Side-chain chemistry of a minibinder against an archaeal PadR family regulator

The site on this PadR family transcriptional regulator, from a Nitrososphaerales archaeon, posed a mixed chemical problem. Aromatic and aliphatic side chains lay among arginines and lysines on a largely helical surface, so a binder had to cover nonpolar patches while accommodating the charges beside them.

Target sequence: MIGRGIFKYIVLQTLKDKPMHGYEIMKTISDRFSGCYAPSAGIVYPTLQMLEDLGYVTAKEESGKKVYFITDEGRKFLEEKEKVVKGIAKNHILPSERISLNKELRSFARLIMTNYWDLTPEEAGKVERIIKEARDKINSLLLEGQ

Starting binder, of 73 residues: SKEELKELVKYEIENYNSAMEFADFLESTGDEEDKELADKIKKIAEINFDINMAILFLKFIELDKEEDDDDDD

Backbone model:
């Protein structure tokens, strides 16, 4: 799964500086995001197992708990992946207009989803007409830009 | 800035959650085409979330290094 591949980068980047227990890895990632994101055990431990199976991480038991170490192979993979991420990040621009549009789209979707099963047939027909009119206006706008 | 990065993290989390909620809605309609679309939406949302979070993780690391350099005065 591609998404789990990128999370491998985050875990390896975390282990780059020192060995850690799994809970330390979770805390370090959360602290790195200043508390705005905290990965669960449900993603961190399967990722560690996958990294161990790939030979990028090794685990040793100390005081009844596993301590995870990045390997030389893991460091090489991290360096290659870092170049890709840095290349994407250098050219990554998300204009505020795009963010604002996406927030409006999400708000619209939630409005429909939360009311969908409670719409009367008359309300559903009115909503359908409103959506069709909006689609027609957007389509016209996009054709004019061509 | 650190505040701008925090807002982007919140945006990415909300974007992922909204995509997953919409996919769940599509699965609820009983239409097979909607179920197939829901599966695609979930896969795309996972890919986008992981890529964008990796980028933000790198940017937080870079910002922390700049602050450490300033603290060495």
């Amino acid at each position: 799964m591609i998404g789990r591949g990128i999370f491998k980068y985050i875990v390896l980047q975390t282990l780059k500086d020192k060995p850690m227990h799994g809970y330390e890895i979770m805390k370090t990632i959360s602290d790195r995001f200043s508390g705005c994101y905290a990965p669960s055990a449900g993603i961190v431990y399967p990722t560690l197992q996958m990294l161990e199976d790939l030979g990028y991480v090794t685990a040793k038991e100390e005081s009844g708990k596993k301590v995870y170490f990045i390997t030389d192979e893991g460091r090489k993979f991290l360096e290659e992946k870092e170049k890709v991420v840095k290349g994407i990040a250098k050219n990554h621009i998300l204009p505020s207009e795009r963010i604002s549009l996406n927030k409006e789209l999400r708000s619209f979707a939630r409005l429909i989803m939360t009311n969908y099963w409670d719409l009367t047939p008359e309300e559903a027909g009115k909503v359908e007409r409103i959506i069709k009119e909006a689609r027609d206006k957007i389509n016209s706008l996009l054709l004019e830009g061509q | 800035s650190k505040e701008e990065l925090k807002e982007l993290v919140k945006y990415e989390i909300e974007n992922y959650n909204s995509a997953m909620e919409f996919a769940d809605f599509l699965e609820s309609t009983g239409d097979e085409e909607d179920k197939e679309l829901a599966d695609k939406i979930k896969k795309i949302a996972e890919i986008n979330f992981d890529i964008n979070m990796a980028i933000l993780f790198l940017k937080f690391i870079e910002l922390d290094k700049e602050e450490d350099d300033d603290d060495d005065d």

All structures were computed, and each mutation's effect was inferred from a model's assessment of the interface rather than measured. Every candidate was made from, and compared with, the parent sequence, meaning the best design so far. Mutations were always in the binder, which met the target with two helices.

The first candidate had threonine in place of Lys6, tyrosine in place of Phe22 and asparagine in place of Ser28, all in helix 1. Predicted affinity was essentially unchanged, and the parent sequence stayed. Thr6 formed a hydrogen bond with target Ser34, where lysine had only packed, while Tyr22 met target Met113 as phenylalanine had.

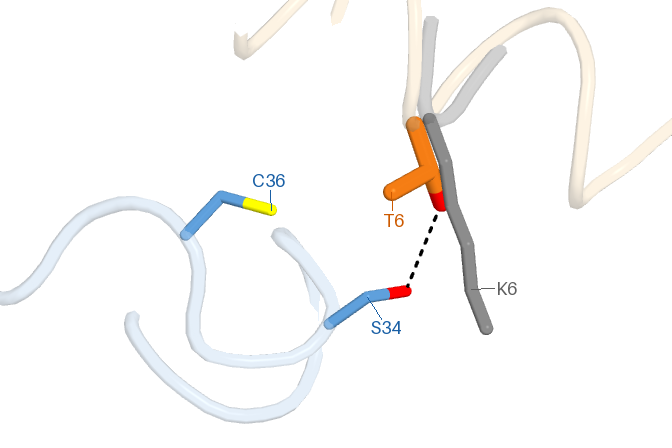
Threonine in place of Lys6 near target Ser34 and Cys36, with the old side chain gray, the new one orange and target residues blue. Only one of the repeated predictions is pictured each time, with dashes for its possible hydrogen bonds; the text goes by what most predictions agree on, which may be fewer bonds.

With valine in place of Ile47 and isoleucine in place of Leu56, both in helix 2, the predicted effect was neutral, and neither was kept. Ile56 settled against target Phe33, which leucine had only grazed, but binder Ile13 and Phe49 lost contact with target Tyr37, perhaps offsetting that gain.

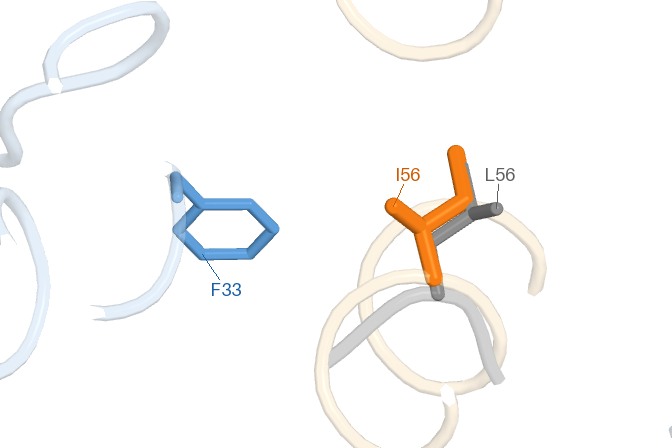
Isoleucine in place of Leu56, beside target Phe33.

Isoleucine in place of Glu14 and methionine in place of Phe25 gave weaker predicted binding and were discarded. The model could not place this candidate reliably. In the parent sequence, Glu14 had formed a salt bridge with target Arg106, which isoleucine could not do, and the Phe25 ring had rested on target Met113 and Tyr116. Either loss might have mattered.

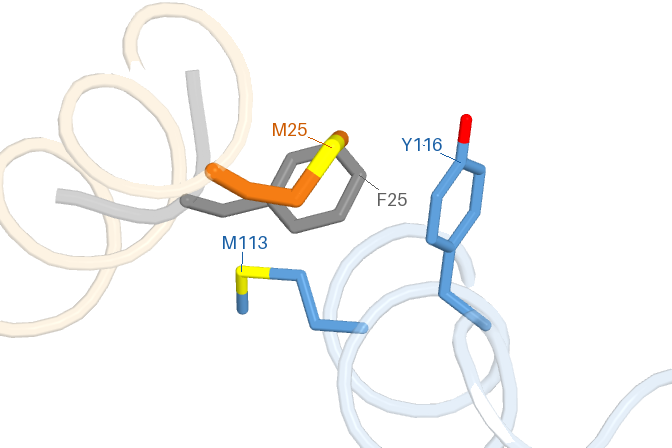
Methionine in place of Phe25, with target Met113 and Tyr116.

Another candidate carried tyrosine in place of Phe57, leucine in place of Phe60 and glutamate in place of Asp64, along helix 2. Predicted affinity increased, and it became the parent sequence. Tyr57 retained the ring's packing against target Ile10, Gln13, Ile29, Arg32 and Phe33, and added hydrogen bonds to Thr14 and Arg32. The longer Glu64 reached target Arg32 to form a salt bridge, while Leu60 kept only the contact with Phe33. The new polar interactions plausibly helped, although none was tested alone.

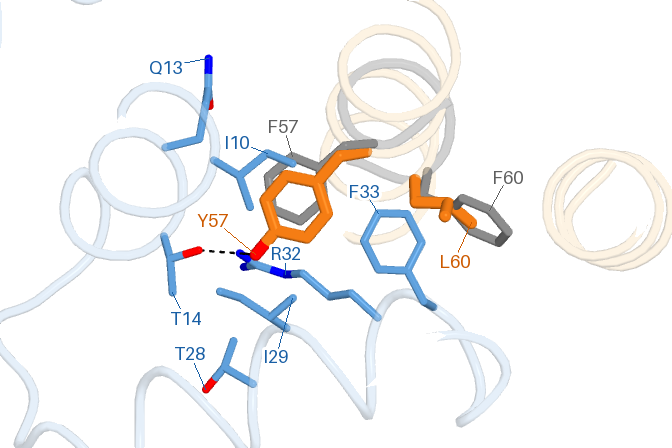
Tyrosine in place of Phe57 and leucine in place of Phe60, with target residues including Thr14, Arg32 and Phe33.

Arginine in place of Tyr11, tyrosine in place of Phe25 and leucine in place of Ser28 made the binder less likely to bind, by the model, and were dropped. No dependable structure emerged. Tyr11, in helix 1, had lain against target Ile99, Asn102 and Lys103 and hydrogen-bonded to Asn102, so arginine may have sacrificed packing while adding positive charge to a basic surface.

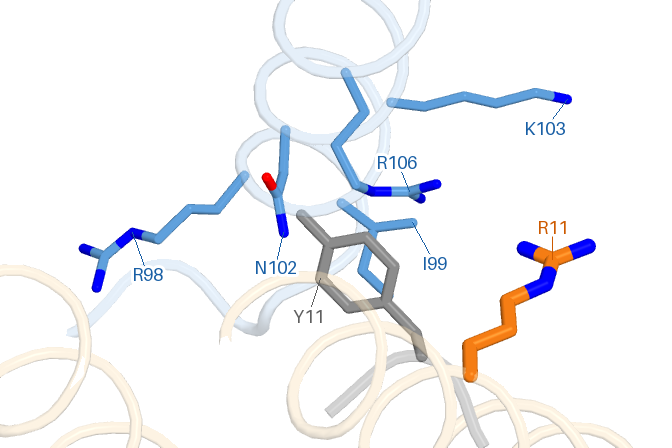
Arginine in place of Tyr11, with target residues including Ile99, Asn102 and Lys103.

The predicted effect of phenylalanine in place of Leu8, lysine in place of Ser18 and glutamine in place of Glu64 was negative, leaving the parent sequence standing. The binding geometry was uncertain. Ser18 had touched target Arg106, which could repel a lysine, and neutral glutamine could not preserve the salt bridge to target Arg32.

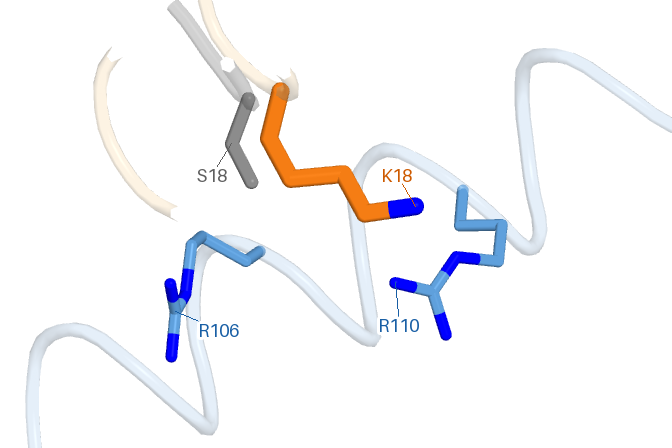
Lysine in place of Ser18, near target Arg106 and Arg110.

A candidate with serine in place of Glu21, methionine in place of Phe49 and glutamate in place of Lys65 was predicted to bind more weakly and was set aside. Salt bridges disappeared between Glu21 and target Arg110 and between Lys65 and target Asp17, a likely cost. Met49 still touched target Met1 but no longer Ile2.

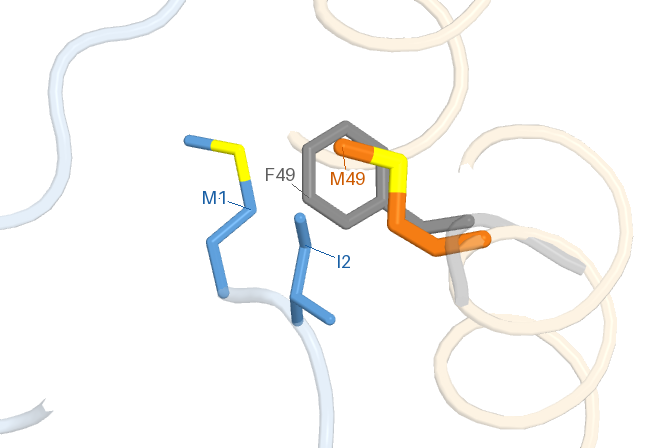
Methionine in place of Phe49, with target Met1 and Ile2.

Lysine in place of Glu12, aspartate in place of Tyr16 and phenylalanine in place of Leu60 decreased predicted affinity and were not retained. The complex could not be modelled with confidence, and the earlier contacts did not explain why: Glu12 and Tyr16 had scarcely engaged the target, and Phe60 had been accommodated in the starting binder.

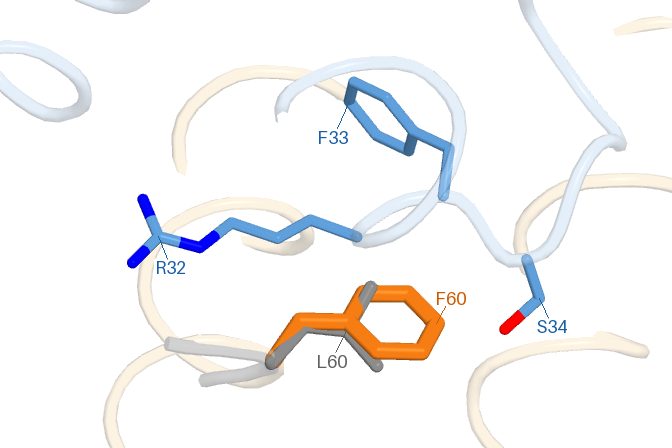
Phenylalanine in place of Leu60, near target Arg32, Phe33 and Ser34.

With serine in place of Ile13, glutamine in place of Ser28 and glutamine in place of Glu64, predicted binding was weaker, so the parent sequence remained. The small, polar Ser13 gave up isoleucine's packing on target Cys36, and Gln64 lost its hold on target Arg32. Gln28, like serine, only brushed target Trp117.

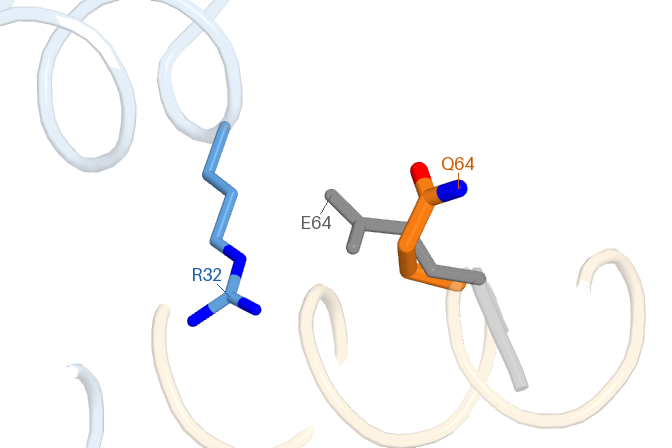
Glutamine in place of Glu64, with target Arg32.

Tryptophan in place of Asp50, phenylalanine in place of Leu58 and valine in place of Ile61, all in helix 2, had a positive predicted effect and were carried forward. Asp50 had touched target Ile2 and Ile6 and hydrogen-bonded to the Gly3 backbone. The indole instead spread across target Gly3, Arg4, Ile6, Phe7, Ile10, Tyr37 and Ile43. Phe58 reached target Tyr9, Gln13 and Val85 while keeping Glu82, and Val61 preserved isoleucine's contacts. Fuller coverage of nonpolar surface by the two aromatics was the likely explanation.

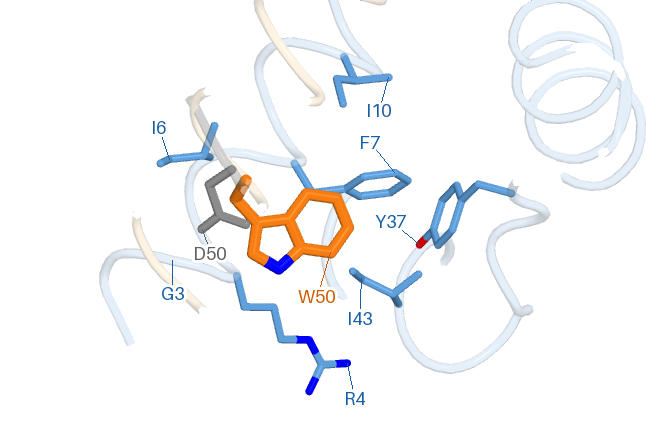
Tryptophan in place of Asp50, among target residues including Ile6, Phe7, Tyr37 and Ile43.

Lysine in place of Ala54 and phenylalanine in place of Leu60 lowered predicted affinity and were rejected. Alanine, in helix 2, had touched target Ile10, whereas lysine lay against Ile6, Tyr9 and Val85. Phe60 added contact with target Arg32. Placing a charge among largely nonpolar neighbours may have outweighed the extra packing.

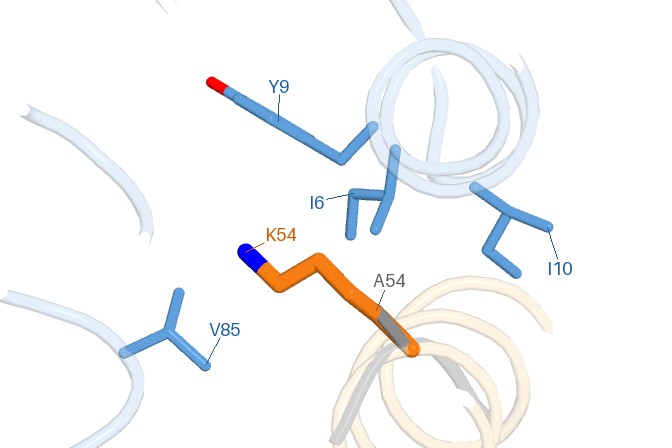
Lysine in place of Ala54, with target Ile6, Tyr9, Ile10 and Val85.

The candidate with isoleucine in place of Ala54 and isoleucine in place of Val61 was less likely to bind, by the model, and was not adopted. Ile54 gained target Ile6, Tyr9 and Val85, but binder Phe58 lost Tyr9, while Ile61 made the same contacts as valine. A side chain branched close to the backbone may have crowded position 54.

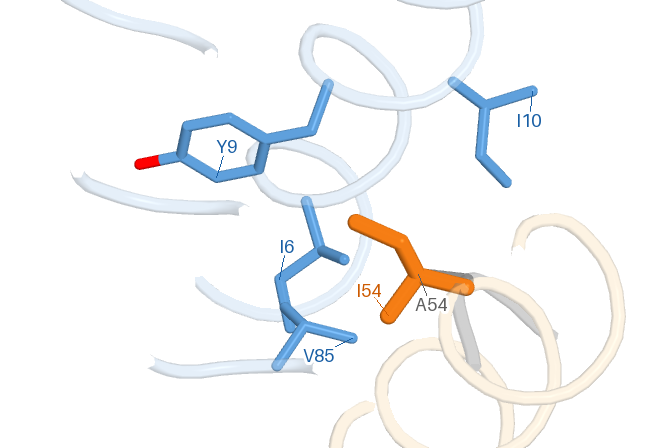
Isoleucine in place of Ala54, with target Ile6, Tyr9, Ile10 and Val85.

For lysine in place of Glu46 and phenylalanine in place of Tyr57, predicted binding was far weaker, and both were discarded. No reliable arrangement was found. Phenylalanine lacked the hydroxyl for bonding to target Thr14 and Arg32, but the starting binder had tolerated it, so the charge reversal beside target Gly3 may also have contributed.

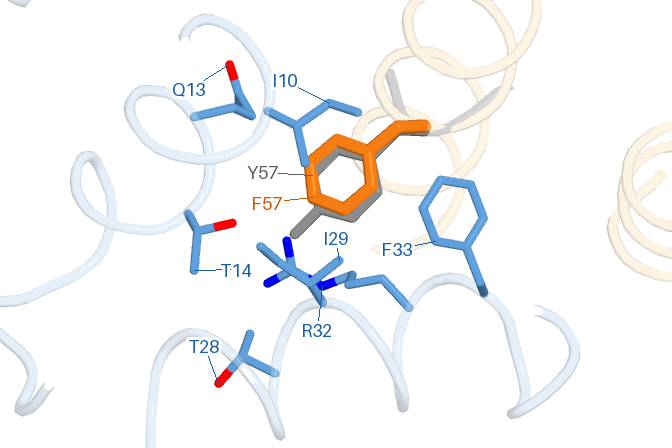
Phenylalanine in place of Tyr57, with target residues including Thr14, Arg32 and Phe33.

Aspartate in place of Ser18 and methionine in place of Ala54 gave a candidate predicted to bind more tightly, which became the parent sequence. Where serine had merely touched target Arg106, Asp18 formed salt bridges with Arg106 and Arg110. Met54 traded target Ile10 for Ile6, Tyr9, Lys81 and Val85. Being uncharged and unbranched, it may have fitted better than lysine or isoleucine, though its share of the gain was not isolated.

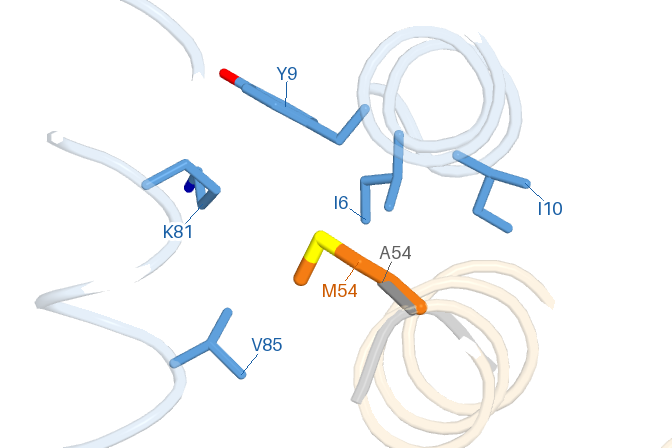
Methionine in place of Ala54, with target Ile6, Tyr9, Ile10, Lys81 and Val85.

With isoleucine in place of Lys6 and aspartate in place of Ile47, predicted affinity increased, and both mutations were kept. Ile6 retained target Ser34 and added nonpolar contact with Phe33. Ile47 had hardly met the target, whereas Asp47 packed against Ile2 and hydrogen-bonded to the Gly3 backbone, much as Asp50 once had.

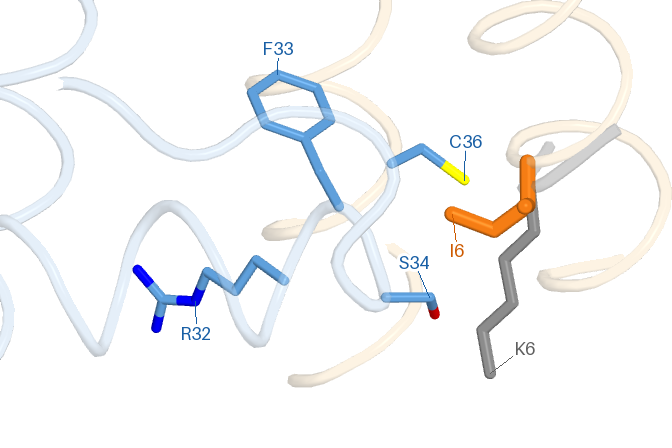
Isoleucine in place of Lys6, near target Arg32, Phe33, Ser34 and Cys36.

Glutamate in place of Trp50, valine in place of Ile55 and isoleucine in place of Val61 had a strongly negative predicted effect and were rejected. Of tryptophan's target partners, Glu50 kept only Ile6, and binder Asp47 lost its backbone hydrogen bond. Val55 touched target Ala89 rather than Val85 and Ile93. Uncovering the nonpolar patch beneath the indole was probably the main cost.

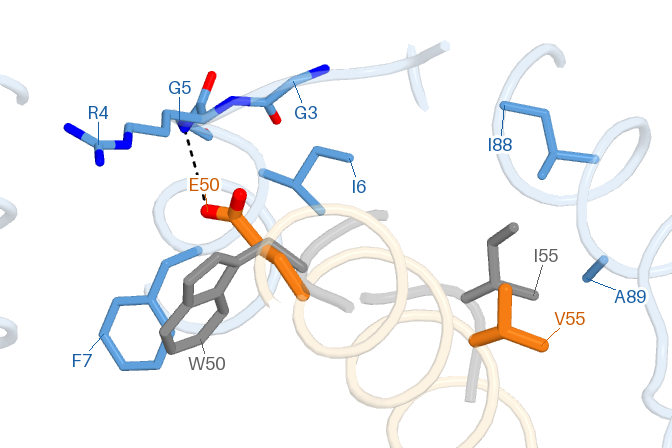
Glutamate in place of Trp50 and valine in place of Ile55, with target residues including Ile6, Phe7 and Ala89.

The best design overall was the candidate that introduced Ile6 and Asp47, and it inherited Asp18, Trp50, Met54, Tyr57, Phe58, Leu60, Val61 and Glu64. Its interface was modelled confidently, and it was predicted to bind far more tightly than the starting binder.

Final sequence: SKEELIELVKYEIENYNDAMEFADFLESTGDEEDKELADKIKKIAEDNFWINMMILYFKLVELEKEEDDDDDD

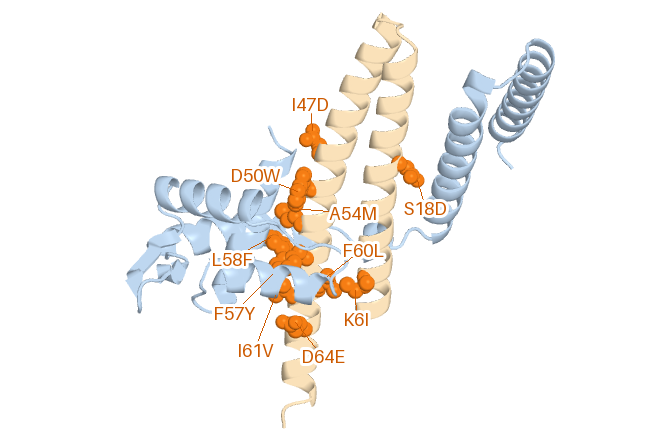
The final complex, with the target pale blue, the binder pale orange and side chains that differ from the start as orange spheres.

Although mutations were only tested in groups, the predictions favored a consistent pattern. Helix 2 carried the nonpolar core, with a large aromatic at position 50, a flexible hydrophobe at 54, a ring with a hydroxyl at 57 and another aromatic at 58. On helix 1, Ile6, Tyr11, Ile13 and Phe25 supplied further packing. Around this, the predictions favored acids at binder positions 14, 18 and 21 facing target Arg106 and Arg110, at 64 facing Arg32 and at 47 beside the Gly3 backbone, with Lys65 opposite Asp17. They disfavored candidates that put positive charge at 11, 18 or 46, broke the salt bridges, placed lysine or isoleucine at 54, or exchanged the tryptophan at 50 for an acid.